# Swaps in a helical minibinder against a bacterial DUF1854 protein

The binder covers a patch of strands and adjoining loops on a bacterial DUF1854 domain-containing protein, where nonpolar side chains lie beside exposed backbone and charged groups. All structures and binding outcomes described here come from computation, not measurement.

Target sequence: MSFHLERDNFGRLVLIDAAGVRHVDVSPVQAFPLSEPGRHISILDAGGRELVSLDSLAGLDPRVRATLEAELAERMFVPEIVKIVNTPSEMEPSTWTVETDRGVVTFTVEGEDSIHLRDRGRVSIVDSHGIRYEIRDARKLDAHSRRVLEPYL

Starting binder, 64 residues: PIEETRQRLIRDYGKDRTAVILRVLARYTPEENLAAVVRQALPGYSDEEVVAIVALVREERRRQ

In silico complex, binder last:
């Protein structure tokens, strides 16, 4: 549990372990960043070996936590919705079937609070299990997908 | 089939995150719940792929 983080002159993340050993170019990785954000984080060395296993970011020194959160946000991979295939019910909760860059998925949307318009046409959708999906630009979607989204924007 | 699924996980999540996913599942998920948790946590995989992922988690569990 006892470790320190710093950045070197090249911006690489460095972990100093309890013995004072410096591990250069470490990578924090979350197993399930969407469904369990801030949980189950591994800090890996440059070869992919686990140096630190964190059950949670809670209770860490605030500077260490902020550094890890910034790094994890940079490394986050969020499925991109490229098409909405079905016509979800207007009654909530509703079932959505979408094409993503990771294949076709079906999920439940609990309500309008789960759909957020961001800047430049980006839309964030969170399913009933906390999994996040992103539409990069809703304005560029096919006409059907835009129609499905319109009531929520 | 198991190695094909491992390579799909690596394409989908990257080598490092795939290893962390399997380790976390092996560490925290009871054996009786593995398939259900895999389906929920890793959406978009076929039933055959879920069986392969469960096998990969069991392999990881033996290493721990």
């Amino acid at each position: 549990m006892s470790f320190h983080l710093e950045r070197d002159n090249f911006g690489r993340l460095v972990l100093i372990d309890a013995a004072g050993v410096r591990h250069v170019d470490v990578s924090p990785v979350q197993a399930f960043p969407l469904s369990e954000p801030g949980r189950h984080i591994s800090i890996l060395d440059a070869g992919g070996r686990e140096l630190v296993s964190l059950d949670s970011l809670a209770g860490l020194d605030p500077r260490v936590r902020a550094t890890l959160e910034a790094e994890l946000a940079e490394r986050m991979f969020v499925p991109e919705i490229v098409k909405i295939v079905n016509t979800p019910s207007e009654m909530e909760p509703s079932t959505w079937t979408v094409e993503t860059d990771r294949g076709v998925v079906t999920f439940t949307v609990e309500g309008e609070d789960s759909i957020h318009l961001r800047d430049r046409g980006r839309v964030s959708i969170v399913d009933s299990h906390g999994i996040r999906y992103e539409i990069r630009d809703a304005r560029k979607l096919d006409a059907h997908s835009r129609r499905v989204l319109e009531p929520y924007l | 089939p198991i190695e094909e699924t491992r390579q799909r996980l690596i394409r989908d999540y990257g080598k490092d995150r795939t290893a962390v996913i399997l380790r976390v599942l092996a560490r925290y998920t009871p054996e009786e719940n593995l398939a259900a948790v895999v389906r929920q946590a890793l959406p978009g995989y076929s039933d055959e792929e879920v069986v392969a992922i469960v096998a990969l988690v069991r392999e990881e569990r033996r290493r721990q």

At the start, the binder's second helix makes most of the contact, lying across the target's Val29 to Pro33 and its His40, Ser42, Leu44, Glu50 and Ser53. Each round alters the running best, which begins as this design.

## Round 1: Tyr13Phe, Asp16Ser, Gly44Lys

The binder's Asp16 rests against the target's Leu44, while Tyr13 in the first helix and Gly44 in a loop make no steady contact. Against the running best, these swaps leave the predicted advantage with the running best. The variant cannot be placed reliably on the target, and no single swap can be blamed.

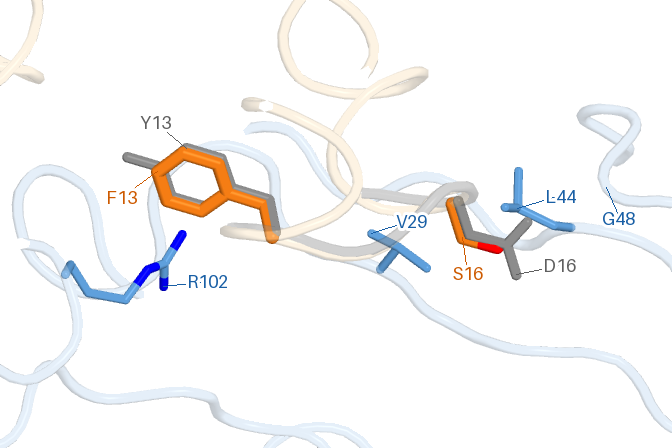
Asp16Ser and Tyr13Phe laid onto the earlier pose near the target's Val29, Leu44, Gly48 and Arg102, with old side chains gray, new ones orange and target residues blue. Only one of the repeated predictions is pictured each time, with dashes for its possible hydrogen bonds; the text counts only contacts that most of the models share.

## Round 2: Tyr13Glu, Arg17Ile, Pro43Leu

The binder's Arg17, in the second helix, lies against the target's Val29 and Pro33 and hydrogen-bonds to the backbone of Gln30 and Ala31. Binder residues Tyr13 and Pro43 have no steady partner. This variant is predicted to be a weaker binder, and its pose is uncertain. Isoleucine's side chain cannot donate hydrogen bonds, which may matter, though the other swaps could contribute.

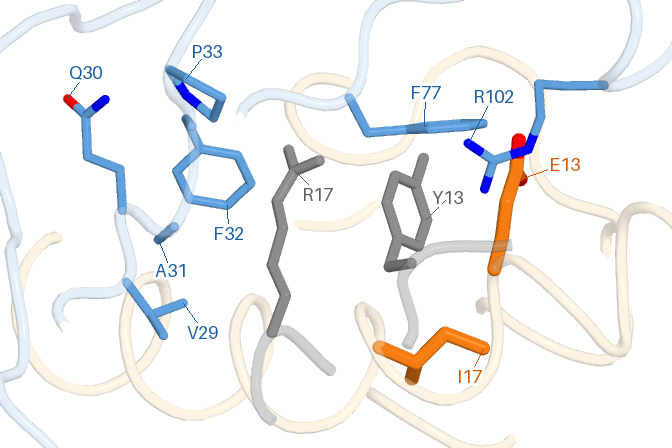
Arg17Ile and Tyr13Glu laid onto the earlier pose, with the target's Val29 to Pro33, Phe77 and Arg102.

## Round 3: Arg11Met

The binder's Arg11, in the first helix, has no lasting contact with the target. Of the running best and this variant, the better predicted binder is the variant, so Met11 is carried forward. It lies against the target's His116, and its backbone hydrogen-bonds to the target's Arg132. A neutral, flexible side chain may suit this arginine-bearing surface better than another positive charge.

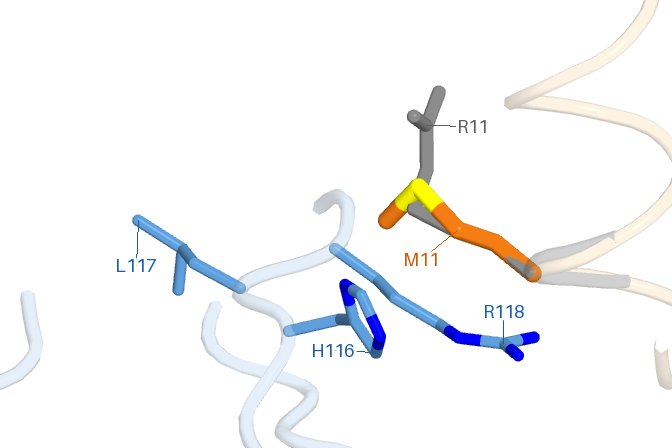
Arg11Met, with the old binder laid onto the new pose, beside the target's His116, Leu117 and Arg118.

## Round 4: Tyr13Gln, Leu25Tyr, Leu42Met

The binder's Leu25, in the second helix, sits against the target's Phe32, which the binder's loop residue Leu42 only brushes. Tyr13 grazes the target's Arg132. In predicted binding, the running best holds a large advantage over this variant. No dependable pose emerges. Crowding around the target's Phe32 is one possibility, but the swaps cannot be separated here.

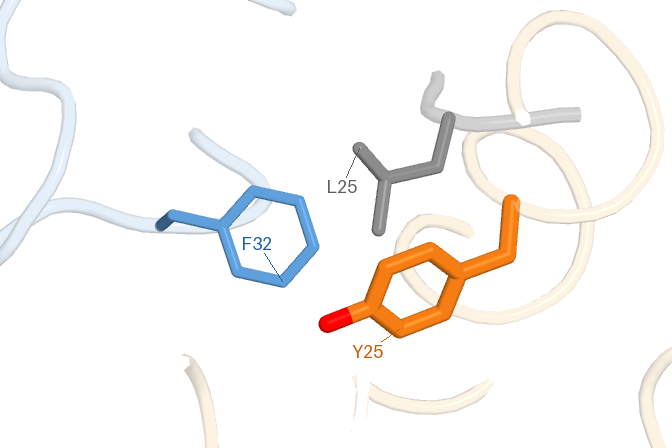
Leu25Tyr beside the target's Phe32.

## Round 5: Ala41Tyr

The binder's Ala41, in the third helix, touches only the target's Phe32. The variant is predicted to be a stronger binder and becomes the running best. Tyr41 keeps that contact, extends to the target's Ser35 and Glu36, and hydrogen-bonds to Glu36, while the binder's Leu42 settles against Phe32. Tyrosine probably suits this loop because it offers a ring to the nonpolar part and a hydroxyl to the acidic part.

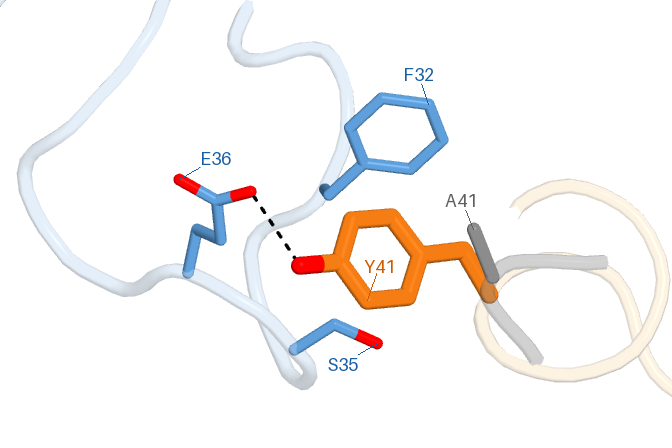
Ala41Tyr, with the old binder laid onto the new pose, beside the target's Phe32, Ser35 and Glu36.

## Round 6: Val20Ala, Leu25Ala, Leu42Glu

The binder's Val20, in the second helix, nestles among the target's Val29, Ala31, Ser42 and Leu44. Binder residues Leu25 and Leu42 both meet the target's Phe32. Of the two designs, the better predicted binder by far is the running best. The variant has no reliable placement. Shrinking two nonpolar side chains and charging a third plausibly strips away the hydrophobic center of the interface.

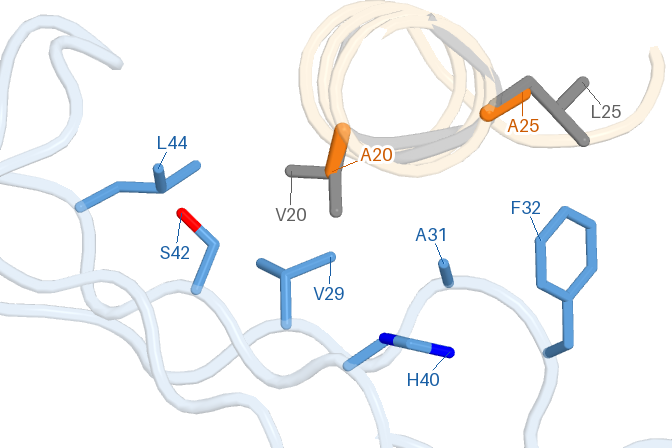
Val20Ala and Leu25Ala laid onto the earlier pose, with the target's Val29, Ala31, Phe32, His40, Ser42 and Leu44.

## Round 7: Tyr13His

The binder's Tyr13 has no steady hold on the target. Set against the running best, Tyr13His is at a large predicted disadvantage. His13 makes no steady contact either, so the contacts do not explain the result. Tyrosine may help support the binder's own fold.

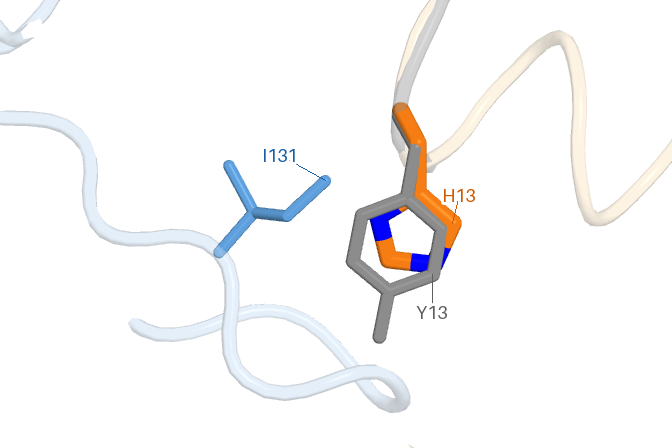
Tyr13His, with the old binder laid onto the new pose, near the target's Ile131.

## Round 8: Arg17Gln

The binder's Arg17 spans the target's Val29 and Pro33 and bonds to the backbone of Gln30 and Ala31. The variant is expected to bind more weakly than the running best. Gln17 keeps the target's Val29 and the bond to Ala31 but loses Pro33 and the bond to Gln30. Shorter and with fewer hydrogen-bond donors, glutamine seems to do only part of arginine's job.

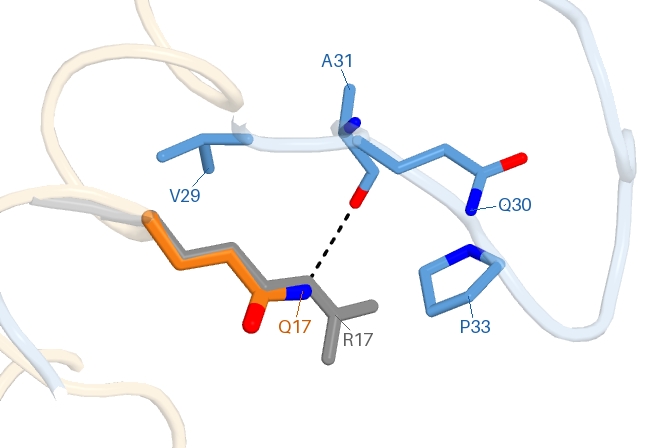
Arg17Gln, with the old binder laid onto the new pose, beside the target's Val29, Gln30, Ala31 and Pro33.

## Round 9: Ile21Ala

The binder's Ile21, in the second helix, covers the target's Ala31 and Phe32. Of the two designs, the running best is predicted to bind much better. Ala21 retains Phe32 but loses Ala31, and the binder's Val24 now also touches Phe32. A methyl group probably leaves a hollow that this neighbor cannot fill.

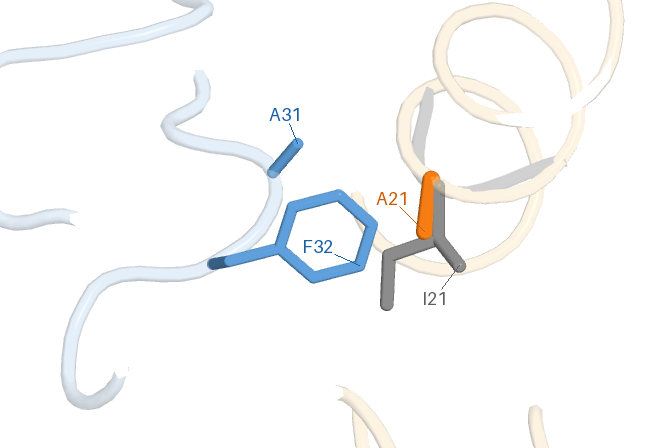
Ile21Ala, with the old binder laid onto the new pose, beside the target's Ala31 and Phe32.

## Round 10: Met11Arg, Asn33Asp, Tyr41Val

The binder's Tyr41 engages the target's Phe32, Ser35 and Glu36. Asn33, in the third helix, has no steady contact, nor does Met11 in this model of the running best. The predicted advantage goes to the running best, by a wide margin.

Val41 reaches only the target's Phe32, Asp33 gains no partner, and Arg11 lies against the target's Asp113 and His116. Losing the tyrosine's reach is a plausible contributor, though it is not isolated. Since arginine can also touch His116, that contact alone is unlikely to explain round 3.

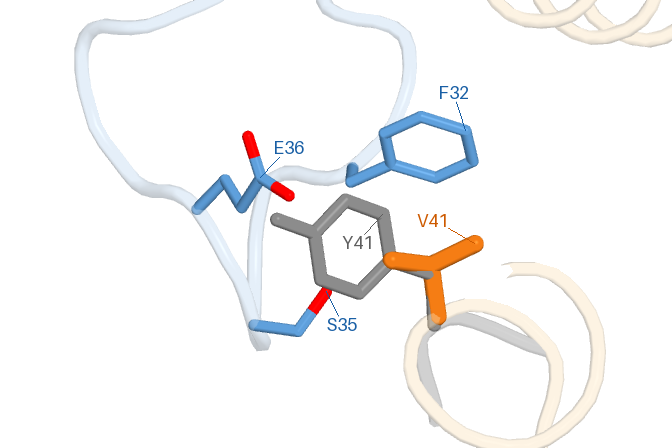
Tyr41Val, with the old binder laid onto the new pose, beside the target's Phe32, Ser35 and Glu36.

## Round 11: Arg17Ser

The binder's Arg17 again starts out packed on the target's Val29 and Pro33 and bonded to the backbone between them. The variant is predicted to be a much weaker binder, with no trustworthy pose. Serine can hydrogen-bond but is probably too short to reach that backbone.

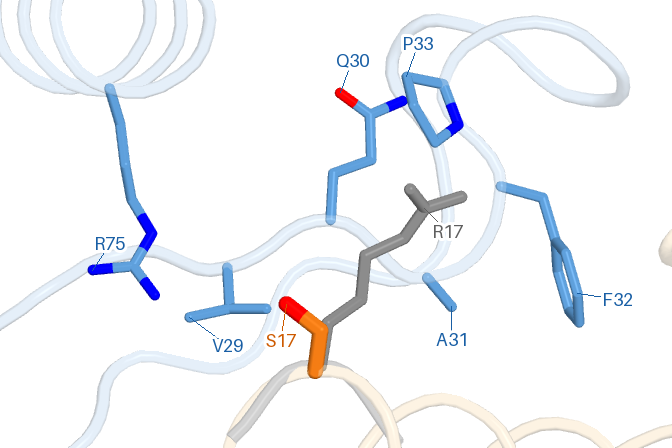
Arg17Ser laid onto the earlier pose, with the target's Val29 to Pro33 and Arg75.

## Round 12: Arg17Met

This swap replaces the same binder arginine, with its packing and its bonds to the target's Gln30 and Ala31. Between the two designs, the computed preference is strongly for the running best. The variant's position is unresolved. Methionine has length but no side-chain donor, so together with serine and glutamine it suggests that this site needs both.

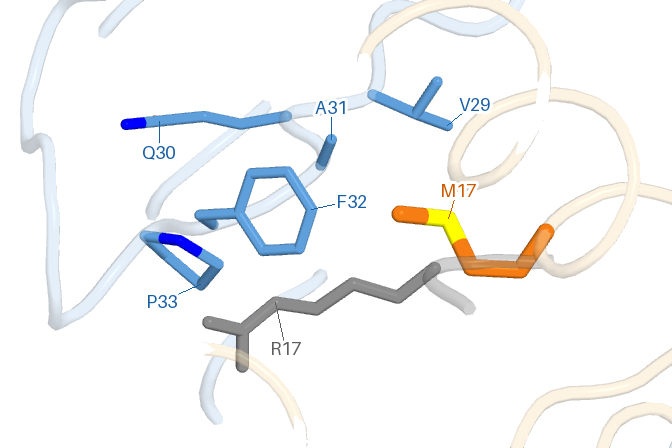
Arg17Met beside the target's Val29 to Pro33.

## Round 13: Tyr28Lys, Gln40Glu

The binder's Tyr28, in the second helix, leans on the target's His40, and Gln40, in the third, skims the target's Ser35. Against the running best, the predicted advantage goes to the variant, and both swaps are kept. Lys28 trades the His40 contact for a salt bridge with the target's Asp55, while Glu40 still only skims Ser35. The charge pair is an appealing explanation, but neither swap is tested alone.

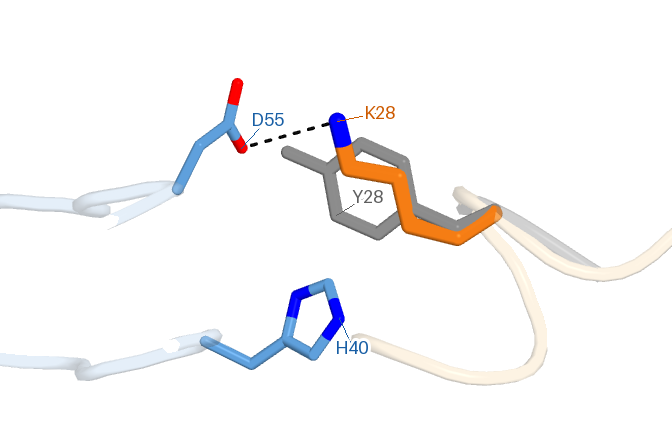
Tyr28Lys, with the old binder laid onto the new pose, beside the target's His40 and Asp55.

## Round 14: Tyr41Met

The binder's Tyr41 lies along the target's Phe32, Ser35 and Glu36, hydrogen-bonding to the last. The variant is modelled as a weaker binder than the running best. Met41 still meets Phe32 and Glu36 but loses Ser35 and the hydrogen bond. As with alanine and valine here, nonpolar contact alone appears to offer less than a ring tipped with a hydroxyl.

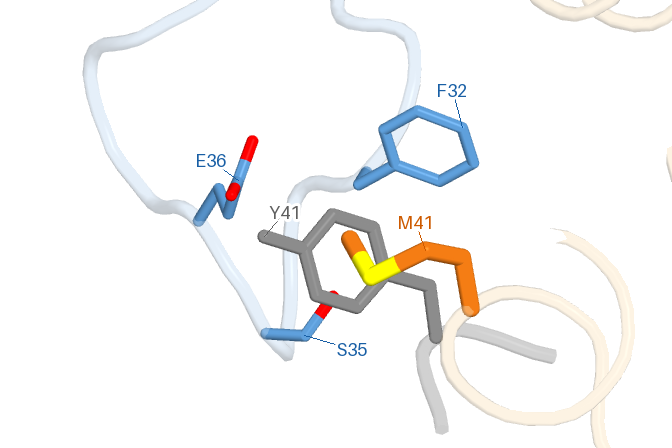
Tyr41Met beside the target's Phe32, Ser35 and Glu36.

## Round 15: Leu25Tyr

The binder's Leu25 sits against the target's Phe32, and this time it is changed alone. Of the two designs, the far better predicted binder is the running best. No convincing pose is found. The larger, more polar tyrosine may not fit where leucine does, and this swap could be enough to account for round 4.

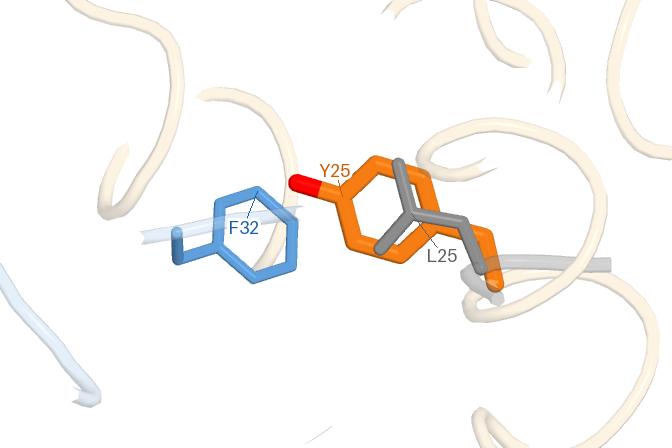
Leu25Tyr next to the target's Phe32.

## Round 16: Glu3Pro, Val37Arg, Glu40Asp

The binder's Glu3, in the first helix, and Val37, in the third, lack steady contacts, while Glu40 grazes the target's Ser35. In predicted binding, the variant has the advantage over the running best, so all three swaps carry forward.

Pro3 has no steady partner, Arg37 just brushes the target's Glu36, and Asp40 still grazes Ser35. The binder's Leu42 loses its packing on the target's Phe32. These contacts explain little, although a positive charge near Glu36 may help.

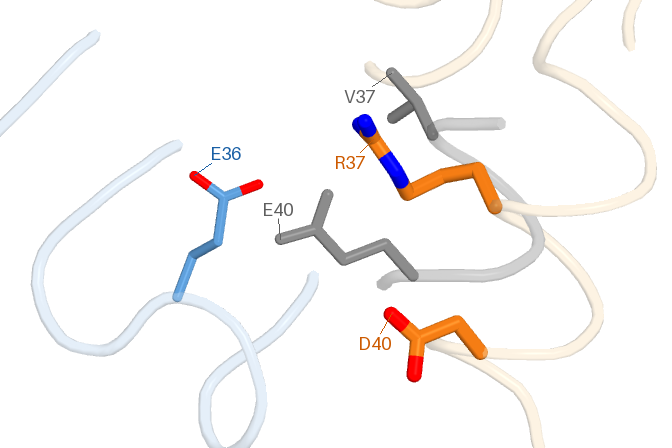
Glu40Asp and Val37Arg near the target's Glu36.

## Round 17: Val20Leu, Arg27His

The binder's Val20 fits among the target's Val29, Ala31, Ser42 and Leu44. Arg27, on the same helix, forms a salt bridge with the target's Glu50 and a hydrogen bond with Ser53. The variant is predicted to bind far more weakly than the running best. It adopts a different pose, where neither new residue makes steady contact. Leucine may overfill the valine's site, and the shorter, mostly neutral histidine is a poor salt-bridge partner, so either or both could be responsible.

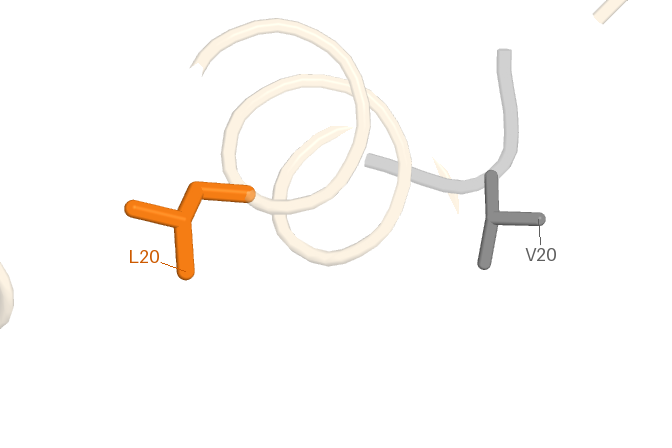
Val20Leu, with the old binder laid onto the new pose and no target residue close enough to draw.

## The resulting design

The best design overall comes from round 16 and differs from the start by Glu3Pro, Arg11Met, Tyr28Lys, Val37Arg, Gln40Asp and Ala41Tyr. It is predicted to bind far better than the start, with a confidently modelled interface.

Final binder: PIPETRQRLIMDYGKDRTAVILRVLARKTPEENLAARVRDYLPGYSDEEVVAIVALVREERRRQ

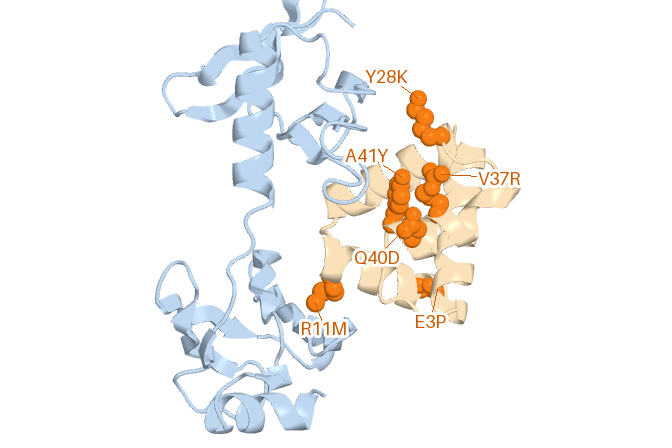
The whole final complex, with the target pale blue, the binder pale orange and side chains that differ from the start as orange spheres.

## What this target wants

The predictions favor a close-fitting nonpolar center on the binder's second helix. Val20 sits among the target's Val29, Ala31, Ser42 and Leu44, while Ile21, Val24 and Leu25 gather around the target's Phe32. Medium-sized aliphatic side chains appear to suit these positions. Avoid alanine at 21 and tyrosine at 25. Both smaller and larger residues at 20 fare badly, though only alongside other swaps.

Around that center, the predictions favor long side chains with polar tips. Keep the binder's Arg17 for the target's backbone at Gln30 and Ala31, since glutamine, serine and methionine all fall short. Keep Tyr41 for the target's loop from Phe32 to Glu36. Positive charges at binder positions 23, 27 and 28 complement the target's Glu50 and Asp55, although their separate contributions are untested.

On the binder's first helix, methionine is preferred to arginine at 11, near the target's His116. In the final model, the binder's Asp12 forms a salt bridge with the target's Arg118, and the backbone at 11 and 12 bonds to the target's Arg132. Finally, leave the binder's Tyr13 in place: despite its scant contact, every variant that replaces it is predicted to bind more weakly.